Substitutions in an antibody Fv directed at an S-adenosyl-L-methionine methyltransferase

The starting design was an antibody Fv modelled against an S-adenosyl-L-methionine methyltransferase from Hyphomicrobiales, with VH resting mainly on a helical patch and VL on neighbouring loops and strands.

Target sequence: MSRLDSFIRRMSAQRDLLDHAAGLVDGVAGPVIELGLGSGRTYDHLKARLPGREVFVFDTLFSTVAIDQLPDREHMVLGDIRDTLPFCLPRIKLPAALLHNDIGAGDDTVNAATEAWLAPIVPGLMAPGGLVVTSFTMDLPGYELLDVPASIPAGRYYLYRAPV

Starting design: VH: EVQLVESGGGLVQPGGSLRLSCAASGFTFRISTMNWVRQAPGKGLEWVGQIRSEFSGYTTHYAESVKGRFTISRDDSKNSLYLQMNSLKTEDTAVYYCARFDPLFPGLEYWGQGTTVTVSS VL: DIVMTQTPLSLSVTPGQPASISCKSSQSLLNSYGINLLNWVLQKPGQSPQRLIYEASYRDSGVPDRFSGSGSGTDFTLKISRVEAEDVGVYYCMQVNLPYTFGQGTKLEIK

Predicted starting complex, target first:
């Protein structure tokens, strides 16, 4: 399997999960939180799939990655996510209907360190019945781990629902 | 109303030590990055250092001029920020302000009233 | 450390007249998101500092619209369209990359 084939499969799985989550989030009020902009591909997709919702992107103050799809300033929350995310509710105005964690690495040690500080923050930000999409498991007390679409390899992506 | 109230300033001889406190109210202190900034008499503002929230493991950063001599700490249960100053020099004579970092629009949004430290023989 | 250089270091302005303060940084403050990481801070006589402008051009809450910030990259300007008596004090530019650094300050006086 080529590096290109591997990339296409990962992107297709991510798109399929976001599409699935977009369907499940119908009827839950609130904005979308996108953790990590990257080049802006998932931001662009979330805007297309959830056109009536504000999408707020959280990323560091500086990026070394070329950005293809840049949000307007009102929808960029820039700084260390450990500082910005816990304080964000006044900025995003409502608890989030959907949080997409796109800051996962290909390194389980790095992801475990990220989970340790991220998981405690997330429940205070979510609307009842809201969804968390993430590339690594998170300890979210009272959340339900949902099945992901069959096209997604086991252990690749995870979907949680906040309690109502 | 956000309030930051510094205390603990005073007169100290070179080589001495002093501990400053900043009492915070009107915001969620526990999640906030907190800073010390100083101003020598008749001079401009100089950033001293910061301490981040528990989510960053209380990481600290210092200006080069104070590294190894000053230590920033916090007590989230008391909504309090501290500056331990050791090996004080006459150049450390200043008004010391605590300030809250604005996580949404980077910068120092709220400042205290300041406390005066005088390092003199 | 990023060096911040202000000019002039002092101004004396007749009430109702404009004032302009320049701030130059030794490195670009424009990030990859197109945002300039530059604050303006005012210290009135006998008072603690207060933030006026964030991100080079956005007024903080309660700041009168006679204050405006502009510029990008390494060159920034604070303008006061009509100076009032309460505008006296020392104006600092501040950059927000660790370690944070300030310009020398510009003292504004009424004449």
């Amino acid at each position: 399997m080529s590096r290109l084939d591997s990339f296409i499969r990962r992107m297709s799985a991510q798109r399929d999960l976001l599409d699935h989550a977009a369907g499940l989030v119908d009827g839950v009020a609130g904005p979308v939180i996108e953790l990590g902009l990257g080049s802006g591909r998932t931001y662009d997709h979330l805007k297309a799939r959830l056109p009536g919702r504000e999408v707020f992107v959280f990323d560091t103050l500086f990026s070394t990655v070329a950005i293809d799809q840049l949000p307007d300033r009102e929808h960029m929350v820039l700084g260390d996510i450990r500082d910005t995310l816990p304080f964000c509710l006044p900025r995003i105005k409502l608890p989030a209907a959907l949080l997409h964690n796109d800051i996962g690495a290909g390194d389980d040690t790095v992801n475990a360190a990220t989970e340790a500080w991220l998981a405690p923050i997330v429940p205070g930000l979510m609307a009842p019945g809201g969804l968390v999409v993430t590339s690594f498991t998170m300890d979210l007390p009272g959340y339900e781990l949902l099945d992901v679409p069959a096209s997604i390899p086991a252990g690749r992506y995870y979907l949680y629902r906040a309690p109502v | 109303e956000v309030q930051l109230v510094e205390s603990g300033g005073g007169l100290v001889q070179p080589g001495g030590s002093l501990r400053l406190s900043c009492a915070a109210s009107g915001f969620t202190f526990r999640i906030s990055t907190m800073n010390w900034v100083r101003q020598a008499p008749g001079k401009g503002l100089e950033w001293v250092g910061q301490i981040r929230s528990e989510f960053s493991g209380y990481t600290t950063h210092y200006a080069e001029s104070v590294k190894g001599r000053f230590t920033i700490s916090r007590d989230d249960s008391k909504n309090s920020l501290y500056l331990q100053m050791n090996s004080l020099k006459t150049e450390d004579t200043a008004v010391y302000y605590c300030a809250r970092f604005d996580p949404l629009f980077p910068g120092l949004e709220y400042w205290g009233q300041g406390t005066t430290v005088t390092v003199s023989s | 450390d990023i060096v911040m250089t202000q000019t002039p270091l002092s101004l004396s302005v007749t009430p109702g007249q404009p004032a302009s303060i320049s701030c130059k940084s030794s490195q670009s403050l424009l990030n990859s998101y197109g945002i300039n990481l530059l604050n303006w801070v005012l210290q009135k006589p006998g008072q603690s500092p207060q933030r006026l402008i964030y991100e080079a051009s956005y007024r903080d809450s309660g700041v009168p619209d006679r204050f405006s910030g502009s510029g990008s990259g390494t060159d920034f300007t604070l303008k006061i369209s009509r100076v009032e008596a309460e505008d006296v004090g020392v104006y600092y530019c501040m950059q927000v990359n660790l370690p944070y650094t300030f310009g020398q300050g510009t003292k504004l006086e009424i004449k």

Residues were numbered sequentially along each chain, not by an antibody scheme. In VH, Thr33 and Arg52 made polar contacts with the target's acidic Asp80/Asp83 patch, while Ile31, Phe55, Pro103, Leu104 and Phe105 covered a surface that included target Pro86, Phe87, Arg91 and Ile121. VL Tyr33 sat in a largely hydrophobic pocket, and VL Glu55 formed a salt bridge with target Arg73.

All structures and binding effects described here, however plausible, were computed and not measured. Each mutant was made from, and compared with, the best design at that point, termed the parent sequence.

1. VH T33V was predicted to be beneficial. Thr33 had hydrogen-bonded to target Asp83, whereas valine, similar in shape but with a methyl in place of the hydroxyl, simply rested against it. The hydrogen bond was apparently dispensable, although the contacts did not explain the gain. The substitution was carried forward.

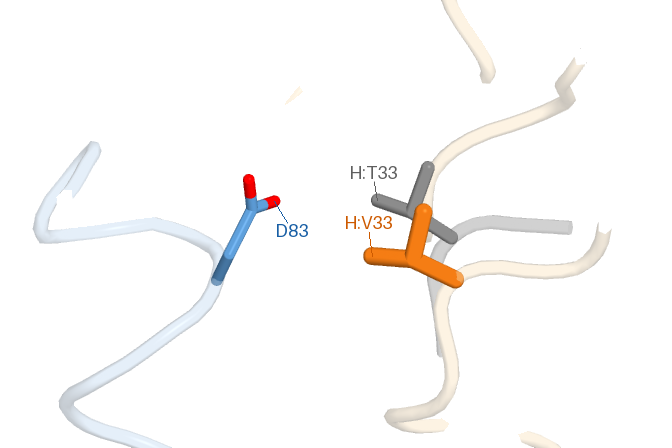
VH T33V beside target Asp83, with the old side chain in gray, the new one in orange and the target in blue. Each close-up shows one of several predicted models, with close polar atoms joined by dashes; only those that persist from model to model count as bonds in the text.

2. VH F55L was predicted to weaken binding and was not kept. Phe55 had touched target Arg82, Pro86 and Ile121; leucine retained the latter two but lost Arg82. The flat aromatic ring may have covered this surface more fully than the smaller, branched side chain.

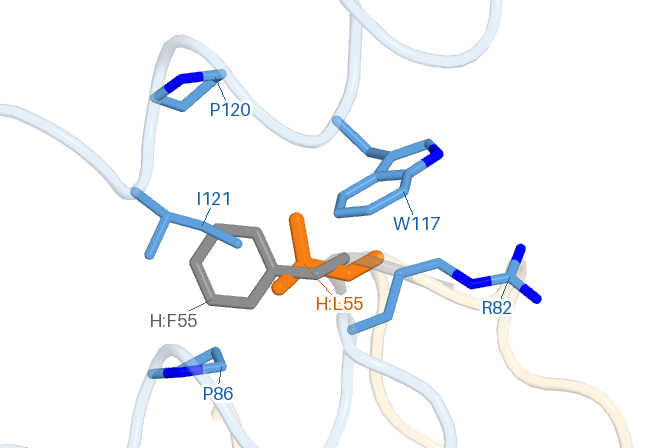
VH F55L with target Arg82, Pro86, Trp117 and Ile121.

3. With VH S53F + L104V + F105Y, predicted affinity fell sharply. In the parent sequence, Ser53 had grazed target Arg82, Leu104 had contacted Phe87 and made a backbone hydrogen bond to Arg91, and Phe105 had leaned on Arg91. The mutant could not be placed reliably on the target and was discarded, with no single substitution identifiable as the cause.

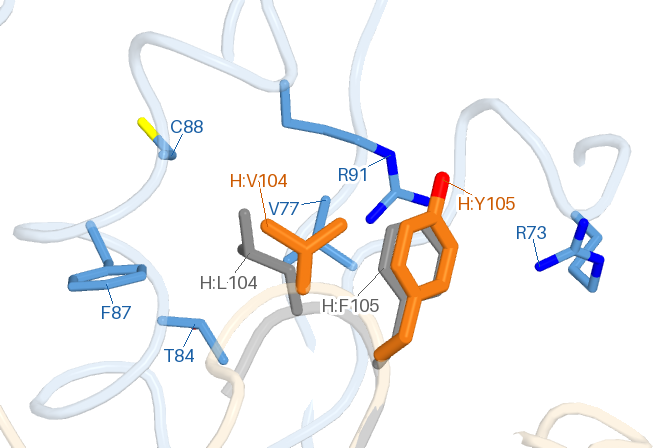
VH L104V + F105Y laid onto the parent's pose, near target Arg73, Phe87 and Arg91.

4. VH F55T was predicted to be strongly deleterious. Threonine touched target Arg82 and Trp117 but gave up Pro86 and Ile121. A short, polar side chain was probably a poor match for this hydrophobic patch, consistent with the milder penalty for leucine. Phe55 was retained.

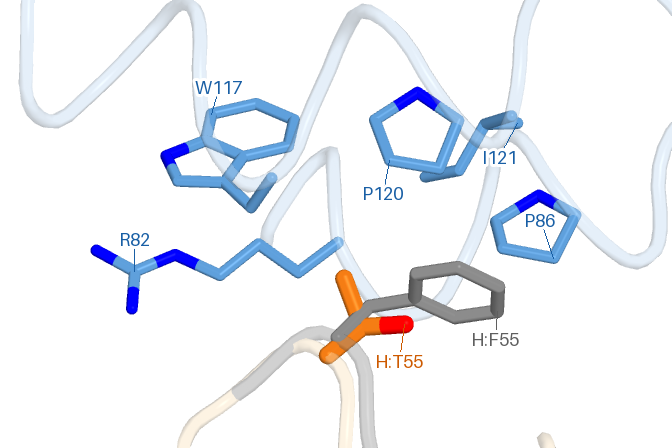
VH F55T with target Arg82, Pro86, Trp117 and Ile121.

5. The VH R52N mutant was predicted to bind far worse and was dropped. Arg52 had formed salt bridges with target Asp80 and Asp83, despite lying close to the positively charged Arg82. No dependable model of the mutant complex emerged, but a short, neutral asparagine presumably could not replace that charge pairing.

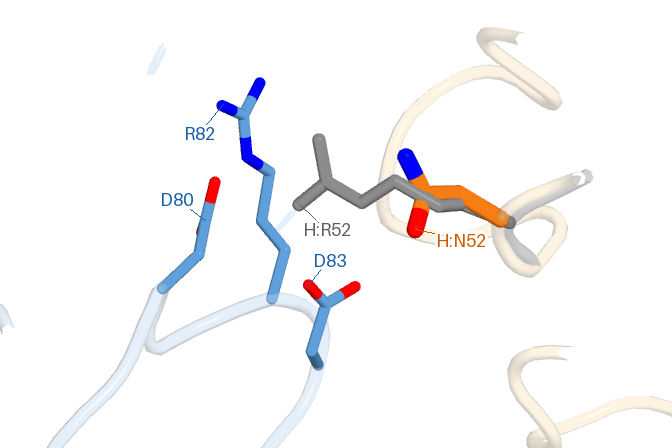
VH R52N with target Asp80, Arg82 and Asp83.

6. VH F105Y, now tested alone, was predicted to strengthen binding. Both rings lay against target Arg91, so the contacts offered no clear reason, though a hydroxyl may suit the polar surroundings of an arginine. The result suggested that the loss in mutant 3 had involved its other substitutions. Tyr105 joined Val33 in the parent sequence.

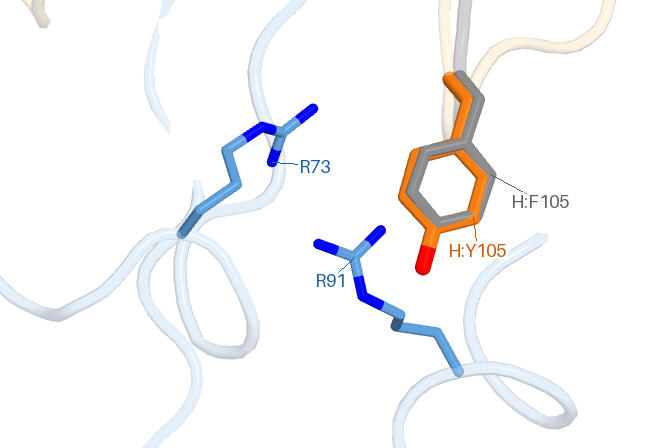
VH F105Y with target Arg73 and Arg91.

7. VH S56Q + VL S32Y + VL L37E was predicted to be highly deleterious and was rejected. VH Ser56 had brushed target Arg82, VL Ser32 had hydrogen-bonded to the backbone of target Ser63, and VL Leu37 had touched target Leu61. The mutant had no trustworthy pose. Crowding by tyrosine or a charge beside Leu61 could have contributed, but neither was tested separately.

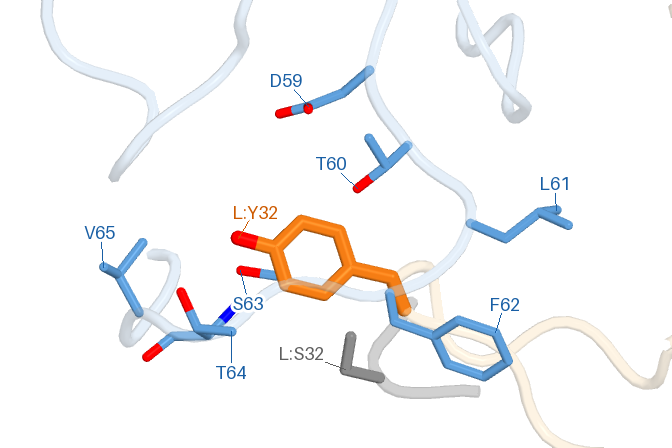
VL S32Y laid onto the parent's pose, beside the target segment from Asp59 to Val65.

8. When VH F55L was repeated in the Tyr105 background, predicted affinity again fell. This time leucine contacted target Arg82, Trp117 and Ile121 but not Pro86. Elsewhere, VH Pro103 lost target Asp83 and Thr84, and VH Leu104 lost its backbone hydrogen bond to Arg91, suggesting that the cost extended to CDR-H3. The parent sequence was unchanged.

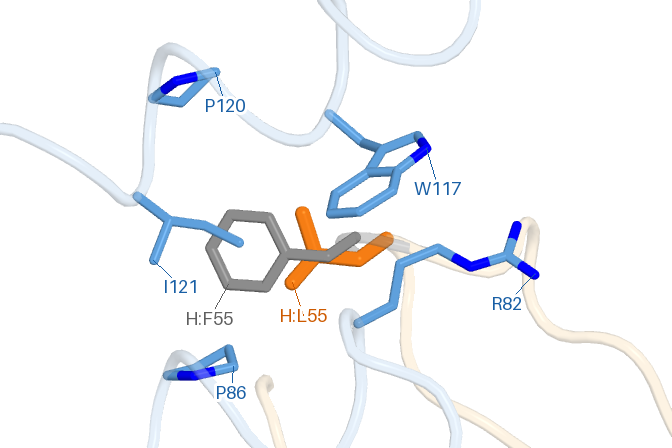
VH F55L with target Arg82, Pro86, Trp117, Pro120 and Ile121.

9. The VH I31L + F55L + E109L mutant was predicted to bind better. Leu31 kept target Phe87 but released Pro86, Leu55 exchanged Pro86 for Trp117, and position 109 made no stable target contact with either side chain. VH Thr28 also reached Phe87, and VL Tyr33 gained a hydrogen bond to the backbone of target Thr60. Since F55L alone had been unfavourable in the same background, the gain presumably required one or both of its companions. All three substitutions were carried forward.

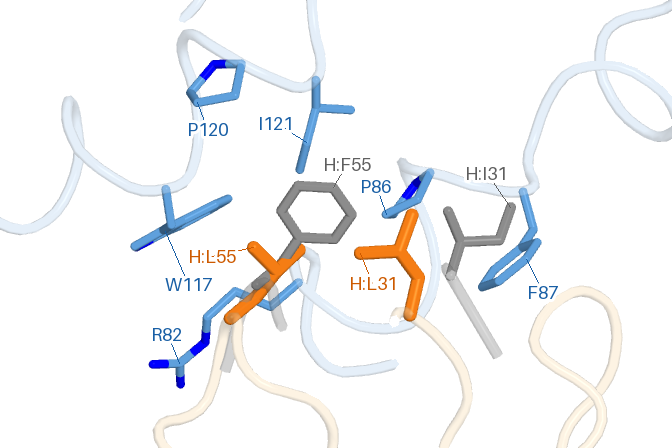
VH I31L + F55L with target Arg82, Pro86, Phe87, Trp117 and Ile121.

10. VL Y33L + L37V + Y58Q was predicted to weaken binding and was set aside. Tyr33 had filled its pocket and hydrogen-bonded to target Asp59 and the Thr60 backbone; leucine reached only Ile67, Leu70 and Met76. Val37 kept target Leu61 but lost Phe62, and Gln58 touched target Arg73 without the hydrogen bond made by Tyr58. Position 33 lost the most contact, but any of the three could have contributed.

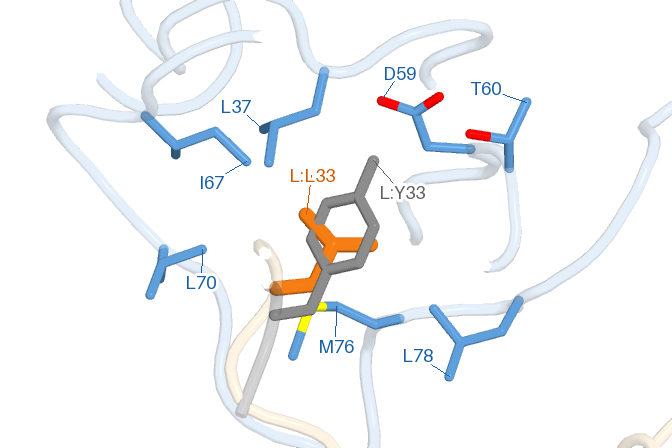
VL Y33L among target Leu37, Asp59, Thr60, Ile67, Leu70, Met76 and Leu78.

11. For VH V33I + VH Y105F + VL V96T, predicted affinity fell steeply. VH Ile33 still touched target Asp83, while VL Thr96 lost valine's marginal contact with target Leu61. VH Phe105 lay against target Arg73 and Arg91 but lacked the hydrogen bond to Arg91 that Tyr105 had acquired by this stage. A cost from that reversion would agree with mutant 6, although its share was unresolved. None of the substitutions was kept.

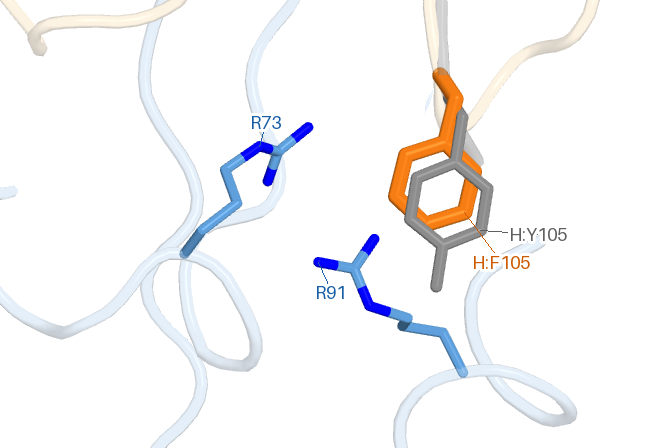
VH Y105F with target Arg73 and Arg91.

12. VH F101Q was predicted to be beneficial and entered the parent sequence. Neither residue contacted the target consistently, so the effect was probably indirect, perhaps through the conformation of CDR-H3. New contacts joined VH Pro106 to target Leu78, VL Ser32 to Phe62 and VL Glu55 to its salt-bridge partner Arg73, while VL Tyr33 lost its hydrogen bond to the Thr60 backbone.

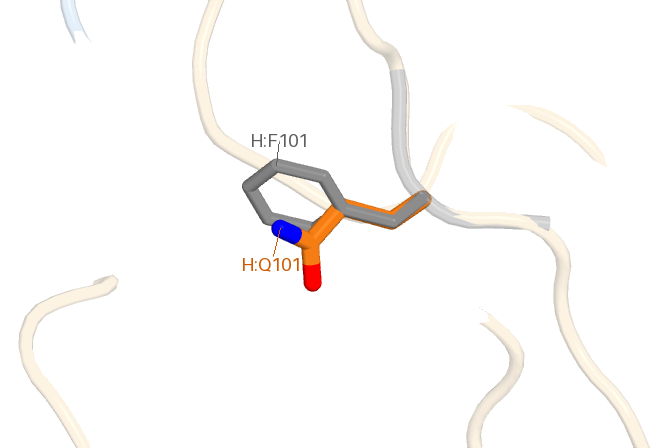
VH F101Q, with no target residue close enough to be drawn.

13. VH S56Y lowered predicted affinity. Serine had touched target Arg82, and tyrosine extended to Asp80 as well. However, VH Arg52 lost its salt bridge to Asp80, suggesting that the bulky ring had displaced a more valuable interaction. Ser56 was retained.

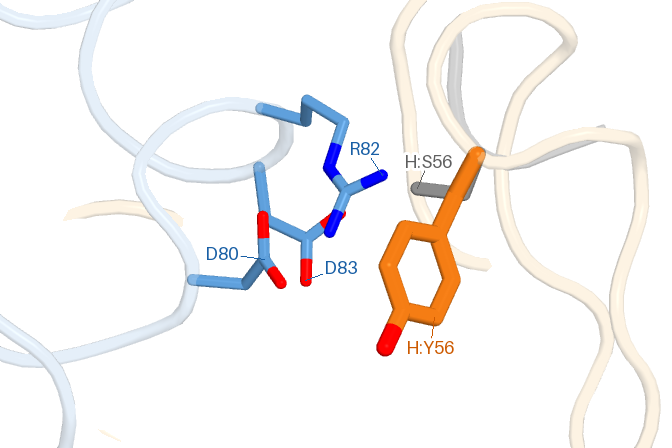
VH S56Y with target Asp80, Arg82 and Asp83.

14. The VH R52T mutant was predicted to bind worse and was not adopted. Threonine made no lasting target contact, so the salt bridges to Asp80 and Asp83 disappeared. Removal of the like charge near target Arg82, and a new hydrogen bond to that residue from VH Ser56, apparently did not compensate. Together with mutant 5, this pointed to a need for arginine's reach and charge.

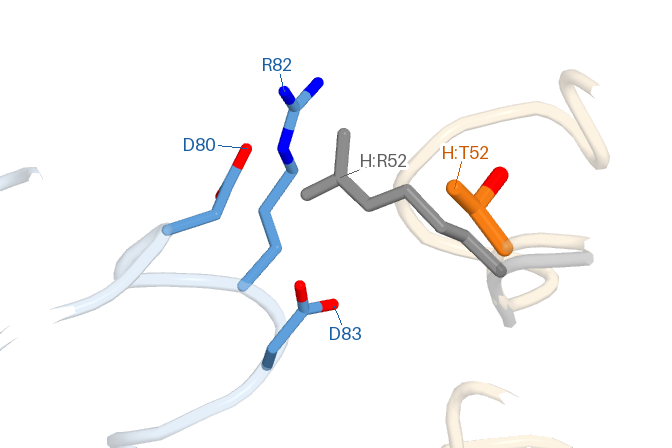
VH R52T with target Asp80, Arg82 and Asp83.

15. VL L37A was predicted to be deleterious. Leucine had rested against target Leu61 and Phe62, whereas alanine held neither, and VL Ser32 and Tyr33 also lost packing against target Ser63. A larger hydrophobic side chain seemed to help seat CDR-L1 on this target loop, and leucine stayed.

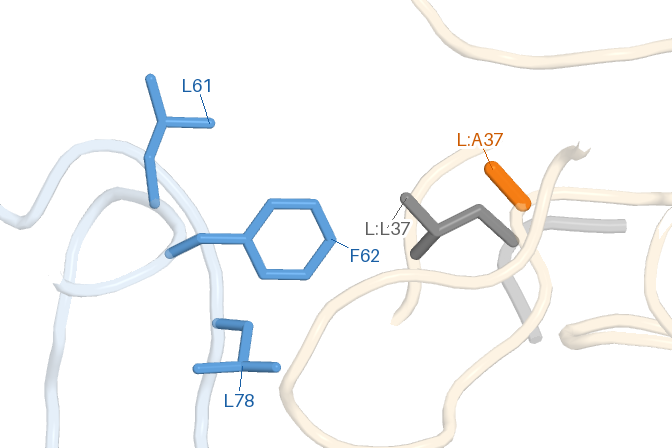
VL L37A with target Leu61, Phe62 and Leu78.

16. VH P103Y was predicted to weaken binding greatly and was discarded. Tyrosine contacted target Phe87, as proline had, but VH Thr28 lost Phe87, VH Pro106 lost Leu78 and VL Ser32 lost Phe62, while VH Leu104 gained packing against Arg91. The scattered losses suggested that the compact, rigid proline had supported the fit of the surrounding loops.

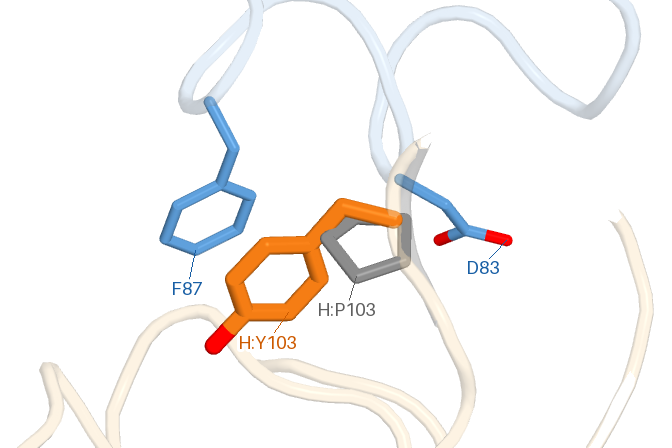
VH P103Y with target Asp83 and Phe87.

17. With VH S32D, predicted affinity fell. Serine had only skimmed target Phe87; aspartate made fuller contact, but VH Thr28 lost Phe87 and VH Pro106 lost Leu78. Burying a carboxylate against a nonpolar ring probably cost more than the added contact returned. The substitution was not kept.

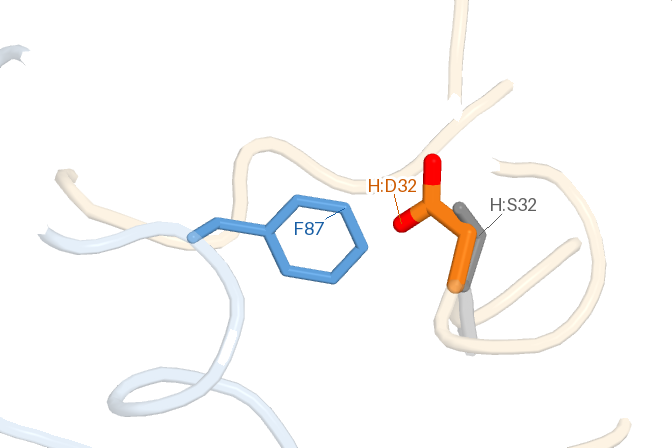
VH S32D with target Phe87.

The best design overall was mutant 12, which carried VH I31L + T33V + F55L + F101Q + F105Y + E109L and an unchanged VL. It was predicted to bind far better than the starting design, and its interface was modelled with confidence.

Final design: VH: EVQLVESGGGLVQPGGSLRLSCAASGFTFRLSVMNWVRQAPGKGLEWVGQIRSELSGYTTHYAESVKGRFTISRDDSKNSLYLQMNSLKTEDTAVYYCARQDPLYPGLLYWGQGTTVTVSS VL: DIVMTQTPLSLSVTPGQPASISCKSSQSLLNSYGINLLNWVLQKPGQSPQRLIYEASYRDSGVPDRFSGSGSGTDFTLKISRVEAEDVGVYYCMQVNLPYTFGQGTKLEIK

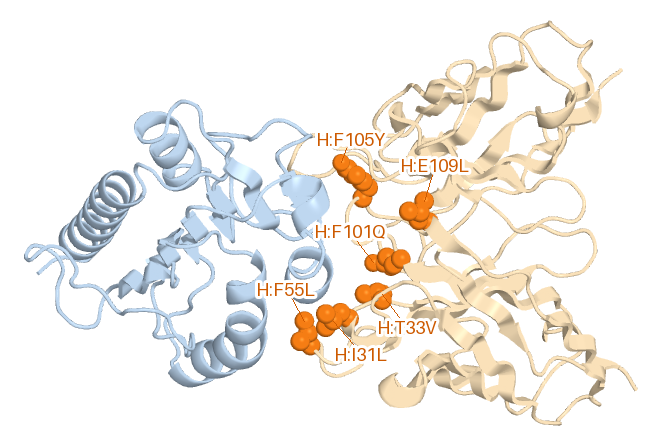
The whole final complex, with the target in pale blue, the binder in pale orange and side chains that differ from the start as orange spheres.

In VH, the predictions favoured a long, positive side chain at position 52, where arginine paired with target Asp80 and Asp83, and a small neighbour at 56. They also favoured valine at 33 against Asp83, proline at 103 against Phe87 and tyrosine at 105 against Arg91. Position 55 suited a sizeable hydrophobic residue near target Ile121, with leucine succeeding only alongside Leu31 and Leu109. Glutamine was preferred to phenylalanine at 101, although it made no steady contact.

In VL, the models favoured Leu37 against target Leu61 and Phe62. They also supported keeping Tyr33, whose ring filled the hydrophobic pocket while it hydrogen-bonded to target Asp59, and Tyr58 beside target Arg73, although neither tyrosine was tested alone. The changes to avoid, by prediction, were short neutral residues at VH 52, a small polar residue at VH 55, bulky rings at VH 56 or 103, a negative charge at VH 32 and truncation of VL Leu37.